# Mutating a nanobody against a Panacea domain protein

The target is an antitoxin SocA-like Panacea domain-containing protein from unclassified Thermoproteota.

Target sequence: MARDADLSLLISTIYFSKGEIKGRKRLQKTVCILKYAHNIPFDFNFRPYFYGPYSEQLADAMNVLEAVGLVVEVEDPLPSGIIQYDYFLTKKGDKVAEDIVSKRVHDKNLLSTLKTAVAKISSLETSDLVVMAKSVIQ

Starting nanobody, numbered sequentially along the chain: QVQLVESGGGLVQAEGSLRLSCLVSGDTSDFIFIGWYRQAPGKQREFVARITFIGVISYADSVRGRFTISKDNSKKTLYLQMGSLQPEDTAVYYCRLQLFEPYWGQGTQVTVSS

Co-folded model of the target and the binder:
Amino acid sequence: MARDADLSLLISTIYFSKGEIKGRKRLQKTVCILKYAHNIPFDFNFRPYFYGPYSEQLADAMNVLEAVGLVVEVEDPLPSGIIQYDYFLTKKGDKVAEDIVSKRVHDKNLLSTLKTAVAKISSLETSDLVVMAKSVIQ
Amino acid sequence: QVQLVESGGGLVQAEGSLRLSCLVSGDTSDFIFIGWYRQAPGKQREFVARITFIGVISYADSVRGRFTISKDNSKKTLYLQMGSLQPEDTAVYYCRLQLFEPYWGQGTQVTVSS
């Protein structure tokens, strides 16, 4: 189903990010860019906001991954006093992601595209991702 | 219950070195990461270094190249080797073990004099 495919792609995205994504903002912009610039078939609708595109459906999907024990959201205080919420794969989530990636029998190109795109995005600052996400959603 | 006990802090002159230890007890089989945070007087607690269960190591920009995090699973001990210490490294250093909830040690004082 579409929701199961979204969860599978999300876990794979975090897996290709070395098991972590630092910040809710970074997660939102990352998935937005993957969907619109790299044609990864996420079924999330992104709305334009002042701080860049945002999808409540993506936030809800992350809550599901946390509820079933595949991801944990960790509070990480910044020197500014702001609390950043970082995402990590759990040991269970890492194993599930590894199985998904190793069993890419009919969608080898999709996972390869995803891996390559995530690597490019991971080298960029969050501020650059905000600009890119605004551009791809128009 | 999980307990974390830091040791190895003290007074050191600038450019000096210290090695902090964090002894971990209790059930840690589902940990996400273990690491070091620090809090200088009048400042917010900040990230220093961590190791995830996968083995991915991360450092704060301010300590990269000067500090080395490591662990010895047989001794259930996390280490922070601190080199090229500067007065701005003066802080209470806390060990953090992240399971579903965070666990913190009591902290160990590091003071770097000029």

All structures and effects on binding described here come from computation, not from laboratory measurement.

## Design 1: S29F, R50L and R96Y

What happens when three polar nanobody residues, one in each CDR loop, become more hydrophobic?

Result: The predicted effect is strongly negative, and the starting nanobody remains the current lead. In that lead, Ser29 makes a backbone hydrogen bond to target Lys91, Arg50 forms a salt bridge with target Glu20, and Arg96 hydrogen-bonds to the backbone of target Glu75. The variant has no reliable modelled pose. Losing the two arginines is a plausible cause, but no single mutation can be blamed.

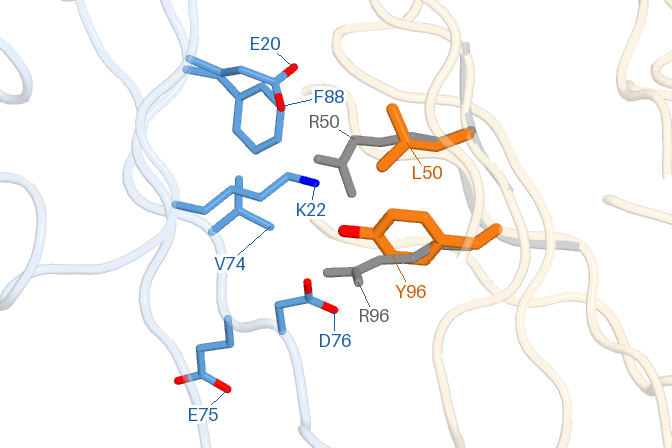
R50L and R96Y laid onto the earlier pose near target Glu20, Lys22 and Glu75, with old side chains gray, new ones orange and target residues blue. Each close-up shows one of several predicted models, with close polar atoms joined by dashes; the description keeps to bonds found in a majority of the models.

## Design 2: S58E

How does a glutamate fare in place of Ser58 in CDR2?

Result: This mutation is predicted to impair binding severely. The serine only grazes target Glu20 and Lys22, a pair of opposite charges, so a glutamate could meet both attraction and repulsion. With no dependable pose for the variant, the contacts cannot explain the loss.

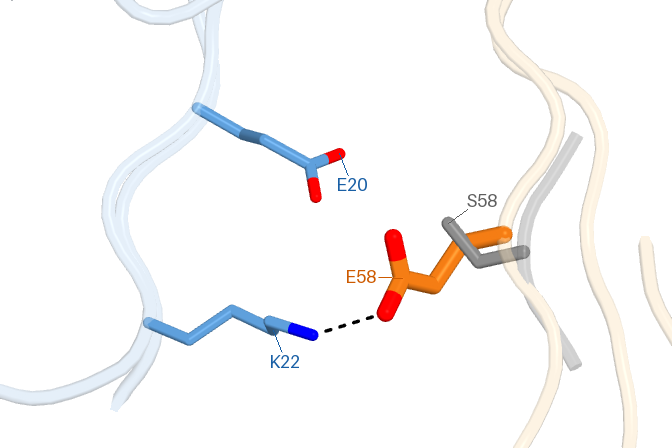
S58E beside target Glu20 and Lys22.

## Design 3: F53I

Can isoleucine stand in for Phe53 in CDR2?

Result: Predicted binding is greatly reduced. The phenylalanine rests against target Thr90, Lys91 and Asp94, and the isoleucine variant cannot be placed with confidence. Both side chains are hydrophobic, so the flat shape and reach of the ring may be what matters.

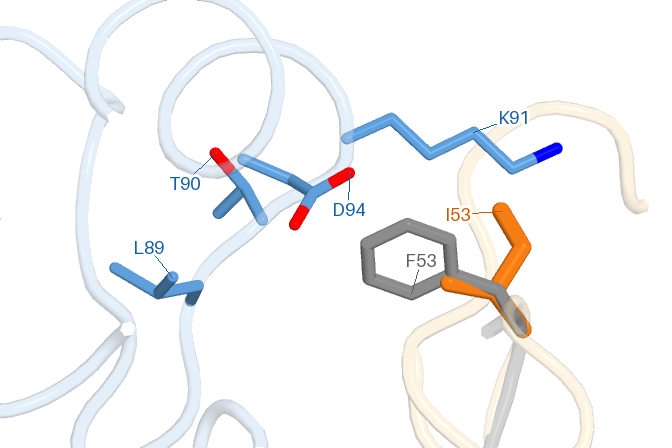
F53I laid onto the earlier pose, with target Leu89, Thr90, Lys91 and Asp94.

## Design 4: S29D, F33W and F53H

What does an aspartate at position 29 do alongside different rings at positions 33 and 53?

Result: The combination is predicted to diminish binding. Asp29 keeps the backbone hydrogen bond to target Lys91. Trp33 still meets target Phe88 but loses the contact that Phe33 has with target Val74. His53 retains the packing against target Thr90, Lys91 and Asp94 and adds a hydrogen bond to the backbone of target Leu89. The lost valine contact or the more polar ring at 53 could be responsible, but the effects cannot be separated.

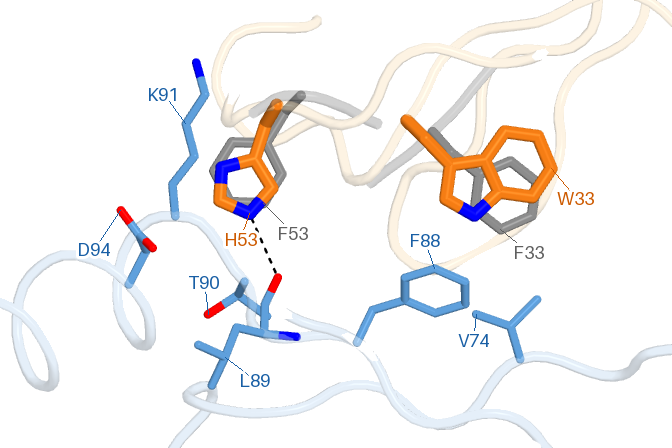
F53H and F33W with target Val74, Phe88, Leu89, Thr90, Lys91 and Asp94.

## Design 5: I32A, R50N and F53W

How does the nanobody respond to smaller side chains at 32 and 50 and a larger one at 53?

Result: The predicted effect is heavily negative, with no trustworthy pose. In the current lead, Ile32 nestles against target Val72, Phe88 and Thr90, a patch that alanine would probably fill poorly. Asparagine cannot reproduce the salt bridge from Arg50 to target Glu20, and tryptophan may be too bulky for the Phe53 site. Any of these could contribute.

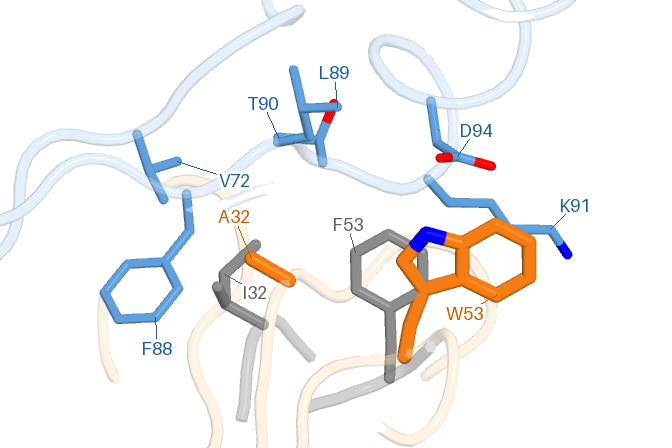
F53W and I32A near target Val72, Phe88, Thr90, Lys91 and Asp94.

## Design 6: F53N

What about a small polar side chain at position 53?

Result: F53N is predicted to diminish binding sharply, and the model again settles on no convincing pose. Asparagine can form hydrogen bonds, but it offers little of the broad surface that phenylalanine lays against target Thr90, Lys91 and Asp94. That surface is probably what is missing.

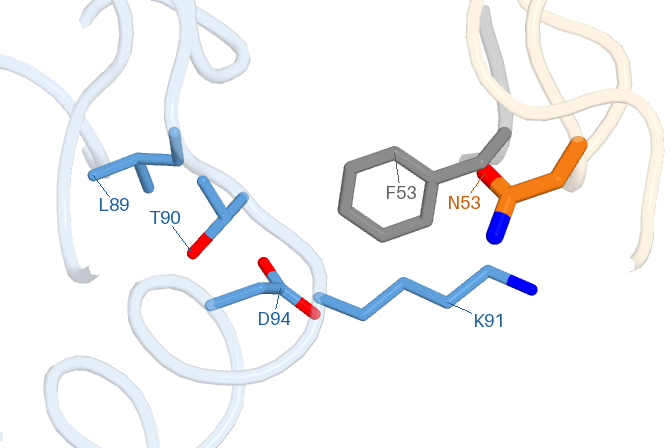
F53N laid onto the earlier pose, with target Leu89, Thr90, Lys91 and Asp94.

## Design 7: I54L

Does it matter where the side chain branches at position 54 in CDR2?

Result: Predicted binding is improved, and I54L joins the current lead. Isoleucine and leucine both just brush target Lys18, Gly19 and Asp94, so their contacts do not account for the gain. Leucine branches farther from the backbone, which might let the loop settle more comfortably.

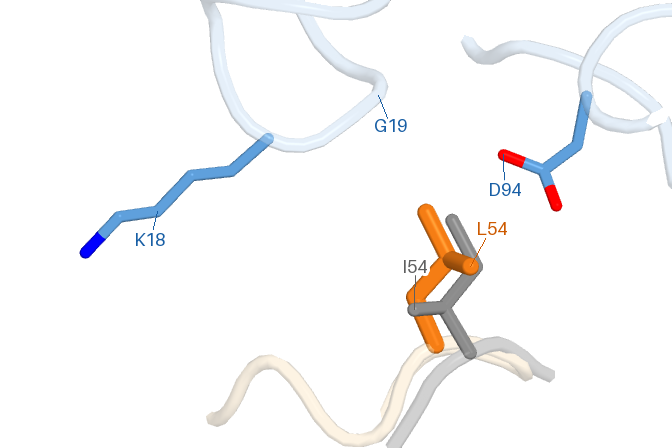
I54L near target Lys18, Gly19 and Asp94.

## Design 8: F53L

How does leucine do one position earlier, in place of Phe53?

Result: The mutation is predicted to impair binding greatly. In the current lead, Phe53 lies against target Leu89, Thr90, Lys91 and Asp94. Leucine only skims the first three, and the nanobody's Phe31 also loses its packing with target Lys91. As with isoleucine, hydrophobicity alone seems insufficient here.

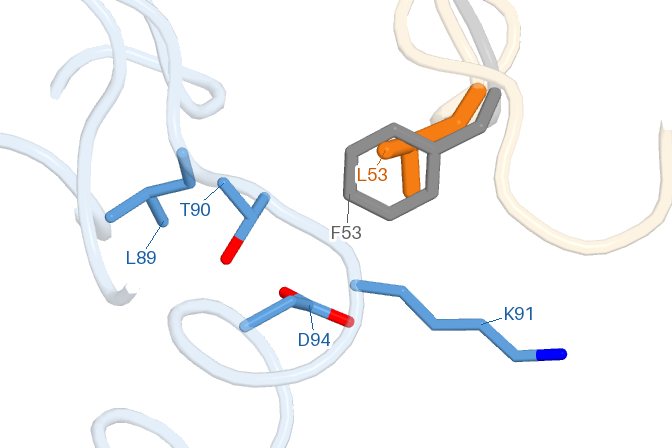
F53L with target Leu89, Thr90, Lys91 and Asp94.

## Design 9: L54D

What happens when position 54 carries a negative charge?

Result: The predicted effect is negative, so leucine stays. Where Leu54 makes only light contact, Asp54 puts its carboxylate close to that of target Asp94, and Phe53 loses touch with target Leu89. Elsewhere, the nanobody's Gln44 gains contact with target Gly81, and Arg96 regains its hydrogen bond to target Glu75. Repulsion between the aspartates plausibly outweighs those gains.

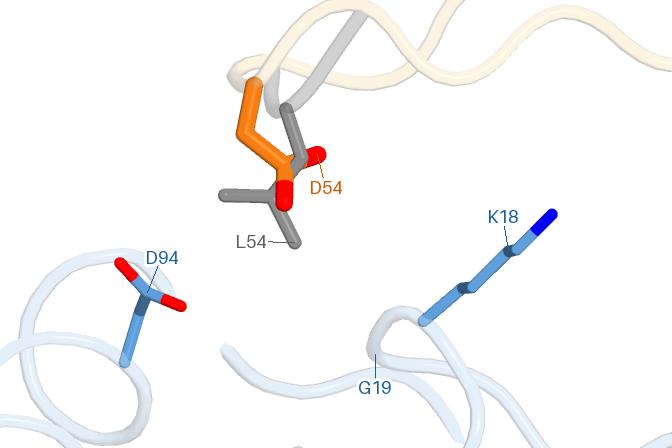
L54D near target Lys18, Gly19 and Asp94.

## Design 10: F100A

What comes of trimming Phe100 in CDR3 to alanine?

Result: F100A is predicted to boost binding and is carried forward with I54L. Both residues make only marginal contact with target Val72, so the ring appears to add little to the interface. The contacts leave the improvement unexplained.

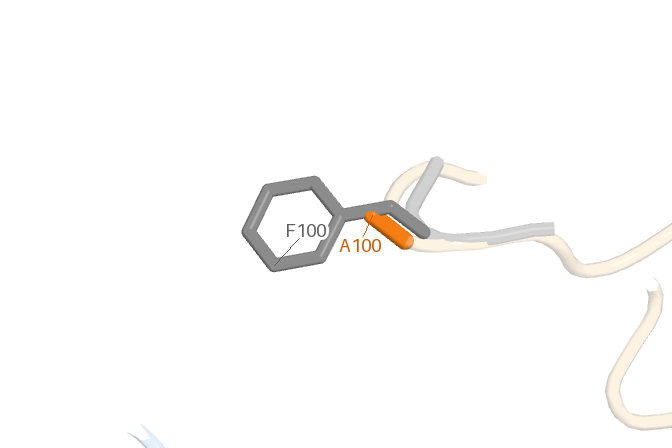
F100A, with no target residue close enough to be drawn.

## Design 11: R50K

Are lysine and arginine interchangeable at position 50 in CDR2?

Result: Predicted binding is essentially unchanged, and the current lead keeps arginine. Arg50 now forms salt bridges with target Glu20 and Asp76. Lysine keeps the Glu20 bridge, the packing against target Phe88 and the proximity to the like-charged target Lys22. The Asp76 bridge disappears, as does the contact between the nanobody's Thr52 and target Phe88. A long, positive side chain that reaches Glu20 seems to be enough.

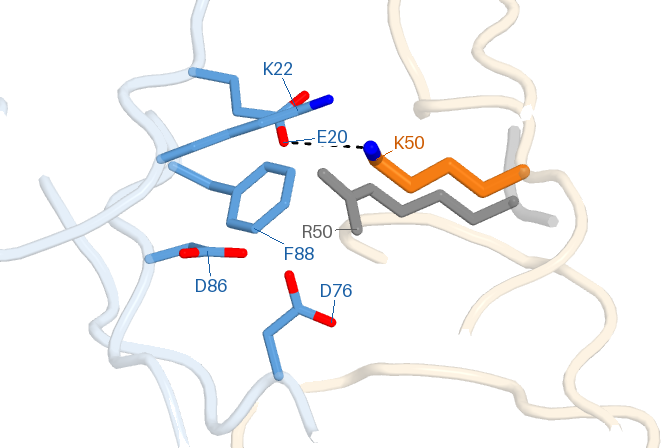
R50K among target Glu20, Lys22, Asp76, Asp86 and Phe88.

## Design 12: S58N

What does a neutral amide do at position 58?

Result: The predicted effect is about neutral, and serine stays. Asparagine hydrogen-bonds to both target Glu20 and Lys22, which serine scarcely reaches. Polar groups give up bonds to water when they pair with each other, which may be why the new bonds bring no clear benefit.

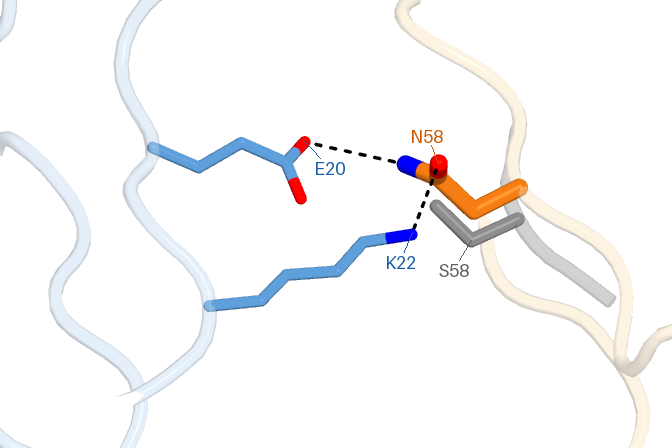
S58N beside target Glu20 and Lys22.

## Design 13: F31E, R50K and S58E

How do glutamates at 31 in CDR1 and 58 in CDR2 combine with lysine at 50?

Result: Together they are predicted to improve binding, and all three enter the current lead. Glu58 forms a salt bridge with target Lys22, although it also lies near target Glu20. Lys50 does the reverse, bridging to Glu20 while lying near Lys22, so the nanobody presents a complementary pair of charges. Glu31 has only a glancing contact with target Lys91, where Phe31 was packed, and the Asp76 bridge and Thr52 contact are again lost.

No one mutation can take the credit. R50K alone is neutral, and S58E alone is predicted to be very damaging in the starting nanobody. The effect of Glu58 evidently depends on the rest of the sequence.

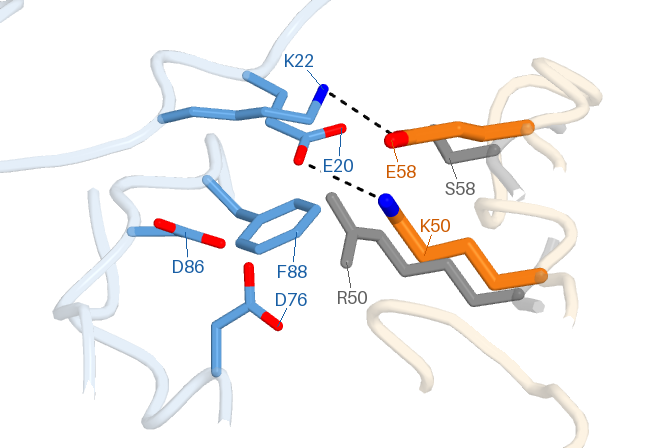
R50K and S58E among target Glu20, Lys22, Asp76, Asp86 and Phe88.

## Design 14: S29R, L54F and R96H

What follows from arginine at 29, phenylalanine at 54 and histidine at 96?

Result: Predicted binding falls steeply. Arg29 preserves the backbone hydrogen bond to target Lys91. Leu54 now rests against target Asp94, and Phe54 extends that contact to target Gly19 and Leu89. His96, however, has no stable target contact, so the hydrogen bond to the backbone of target Glu75 is gone. The nanobody's Gln44 also parts from target Gly81. The shorter reach of histidine is one possible cause among the three changes.

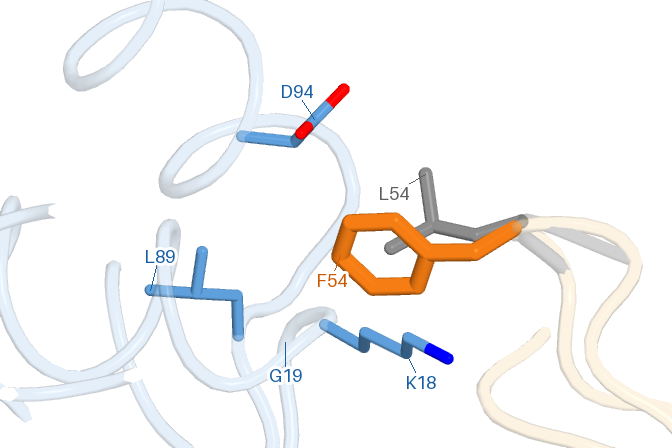
L54F with target Lys18, Gly19, Leu89 and Asp94.

## Design 15: L54F

What does phenylalanine at 54 do on its own?

Result: It is predicted to impair binding, though less than the triple mutation does. The ring again touches target Gly19 and Leu89 as well as Asp94, so more contact need not mean a better fit, and its bulk may be awkward here. The comparison suggests that S29R, R96H or both add to the loss in design 14.

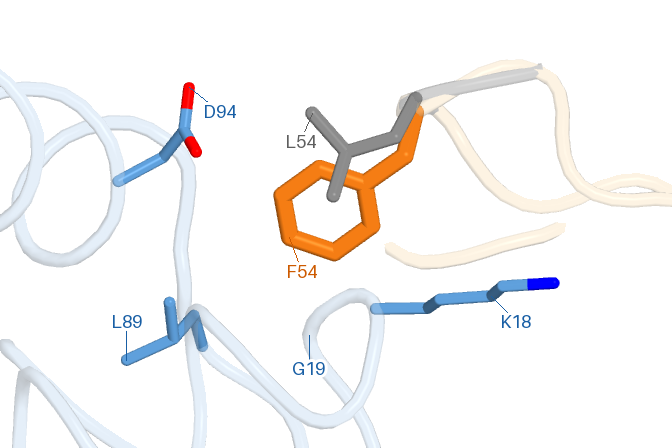
L54F alone, with target Lys18, Gly19, Leu89 and Asp94.

## Design 16: F53G

What if position 53 has no side chain at all?

Result: The predicted effect is strongly negative. Glycine keeps no lasting contact with the target, giving up the packing of Phe53 against target Leu89, Thr90, Lys91 and Asp94. This supports the view that the ring anchors CDR2.

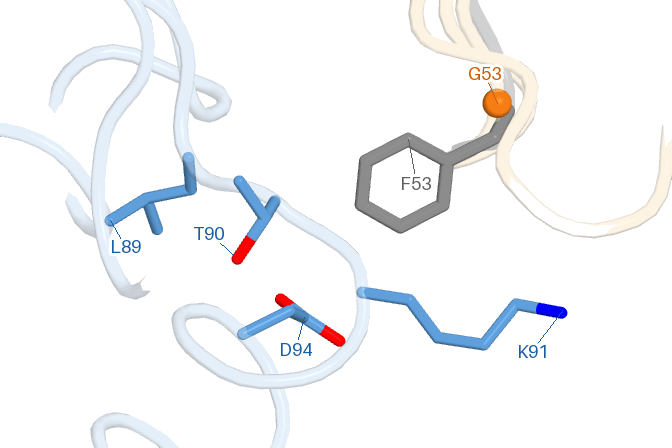
F53G with target Leu89, Thr90, Lys91 and Asp94.

## What this target wants from a binder

The best design overall is design 13, which carries F31E, R50K, I54L, S58E and F100A. It is predicted to bind far better than the starting nanobody, and its interface is modelled with confidence.

Final sequence: QVQLVESGGGLVQAEGSLRLSCLVSGDTSDEIFIGWYRQAPGKQREFVAKITFLGVIEYADSVRGRFTISKDNSKKTLYLQMGSLQPEDTAVYYCRLQLAEPYWGQGTQVTVSS

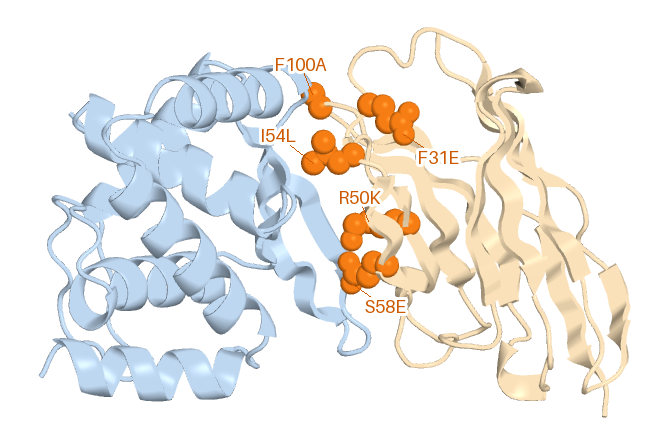
The final complex, with the target pale blue, the nanobody pale orange and the side chains that differ from the start shown as orange spheres.

The predictions most clearly favor phenylalanine at binder position 53, against target Leu89, Thr90, Lys91 and Asp94. Nearby, the nanobody's Ile32 and Phe33 cover target Val72, Val74, Phe88 and Thr90. Hydrophobic side chains seem to suit both positions, though they are only varied in combinations. Leucine is preferred at 54, and alanine over phenylalanine at 100.

Opposite target Glu20 and Lys22, the predictions favor a long, positive side chain at 50. Glutamate at 58 completes the charge pair, but is favored only in the design that also has Glu31 and Lys50. Arg96 looks worth keeping for its hydrogen bond to the backbone of target Glu75, while the backbone bond from position 29 to target Lys91 survives several side chains. The nanobody's Gln98, Tyr37 and Gln44 round out the interface at target Val74, Pro77 and Gly81, respectively.

The predictions argue against smaller or aliphatic replacements for Phe53, against a negative charge or bulky ring at 54 beside target Asp94, and against assuming that extra contacts will improve a design.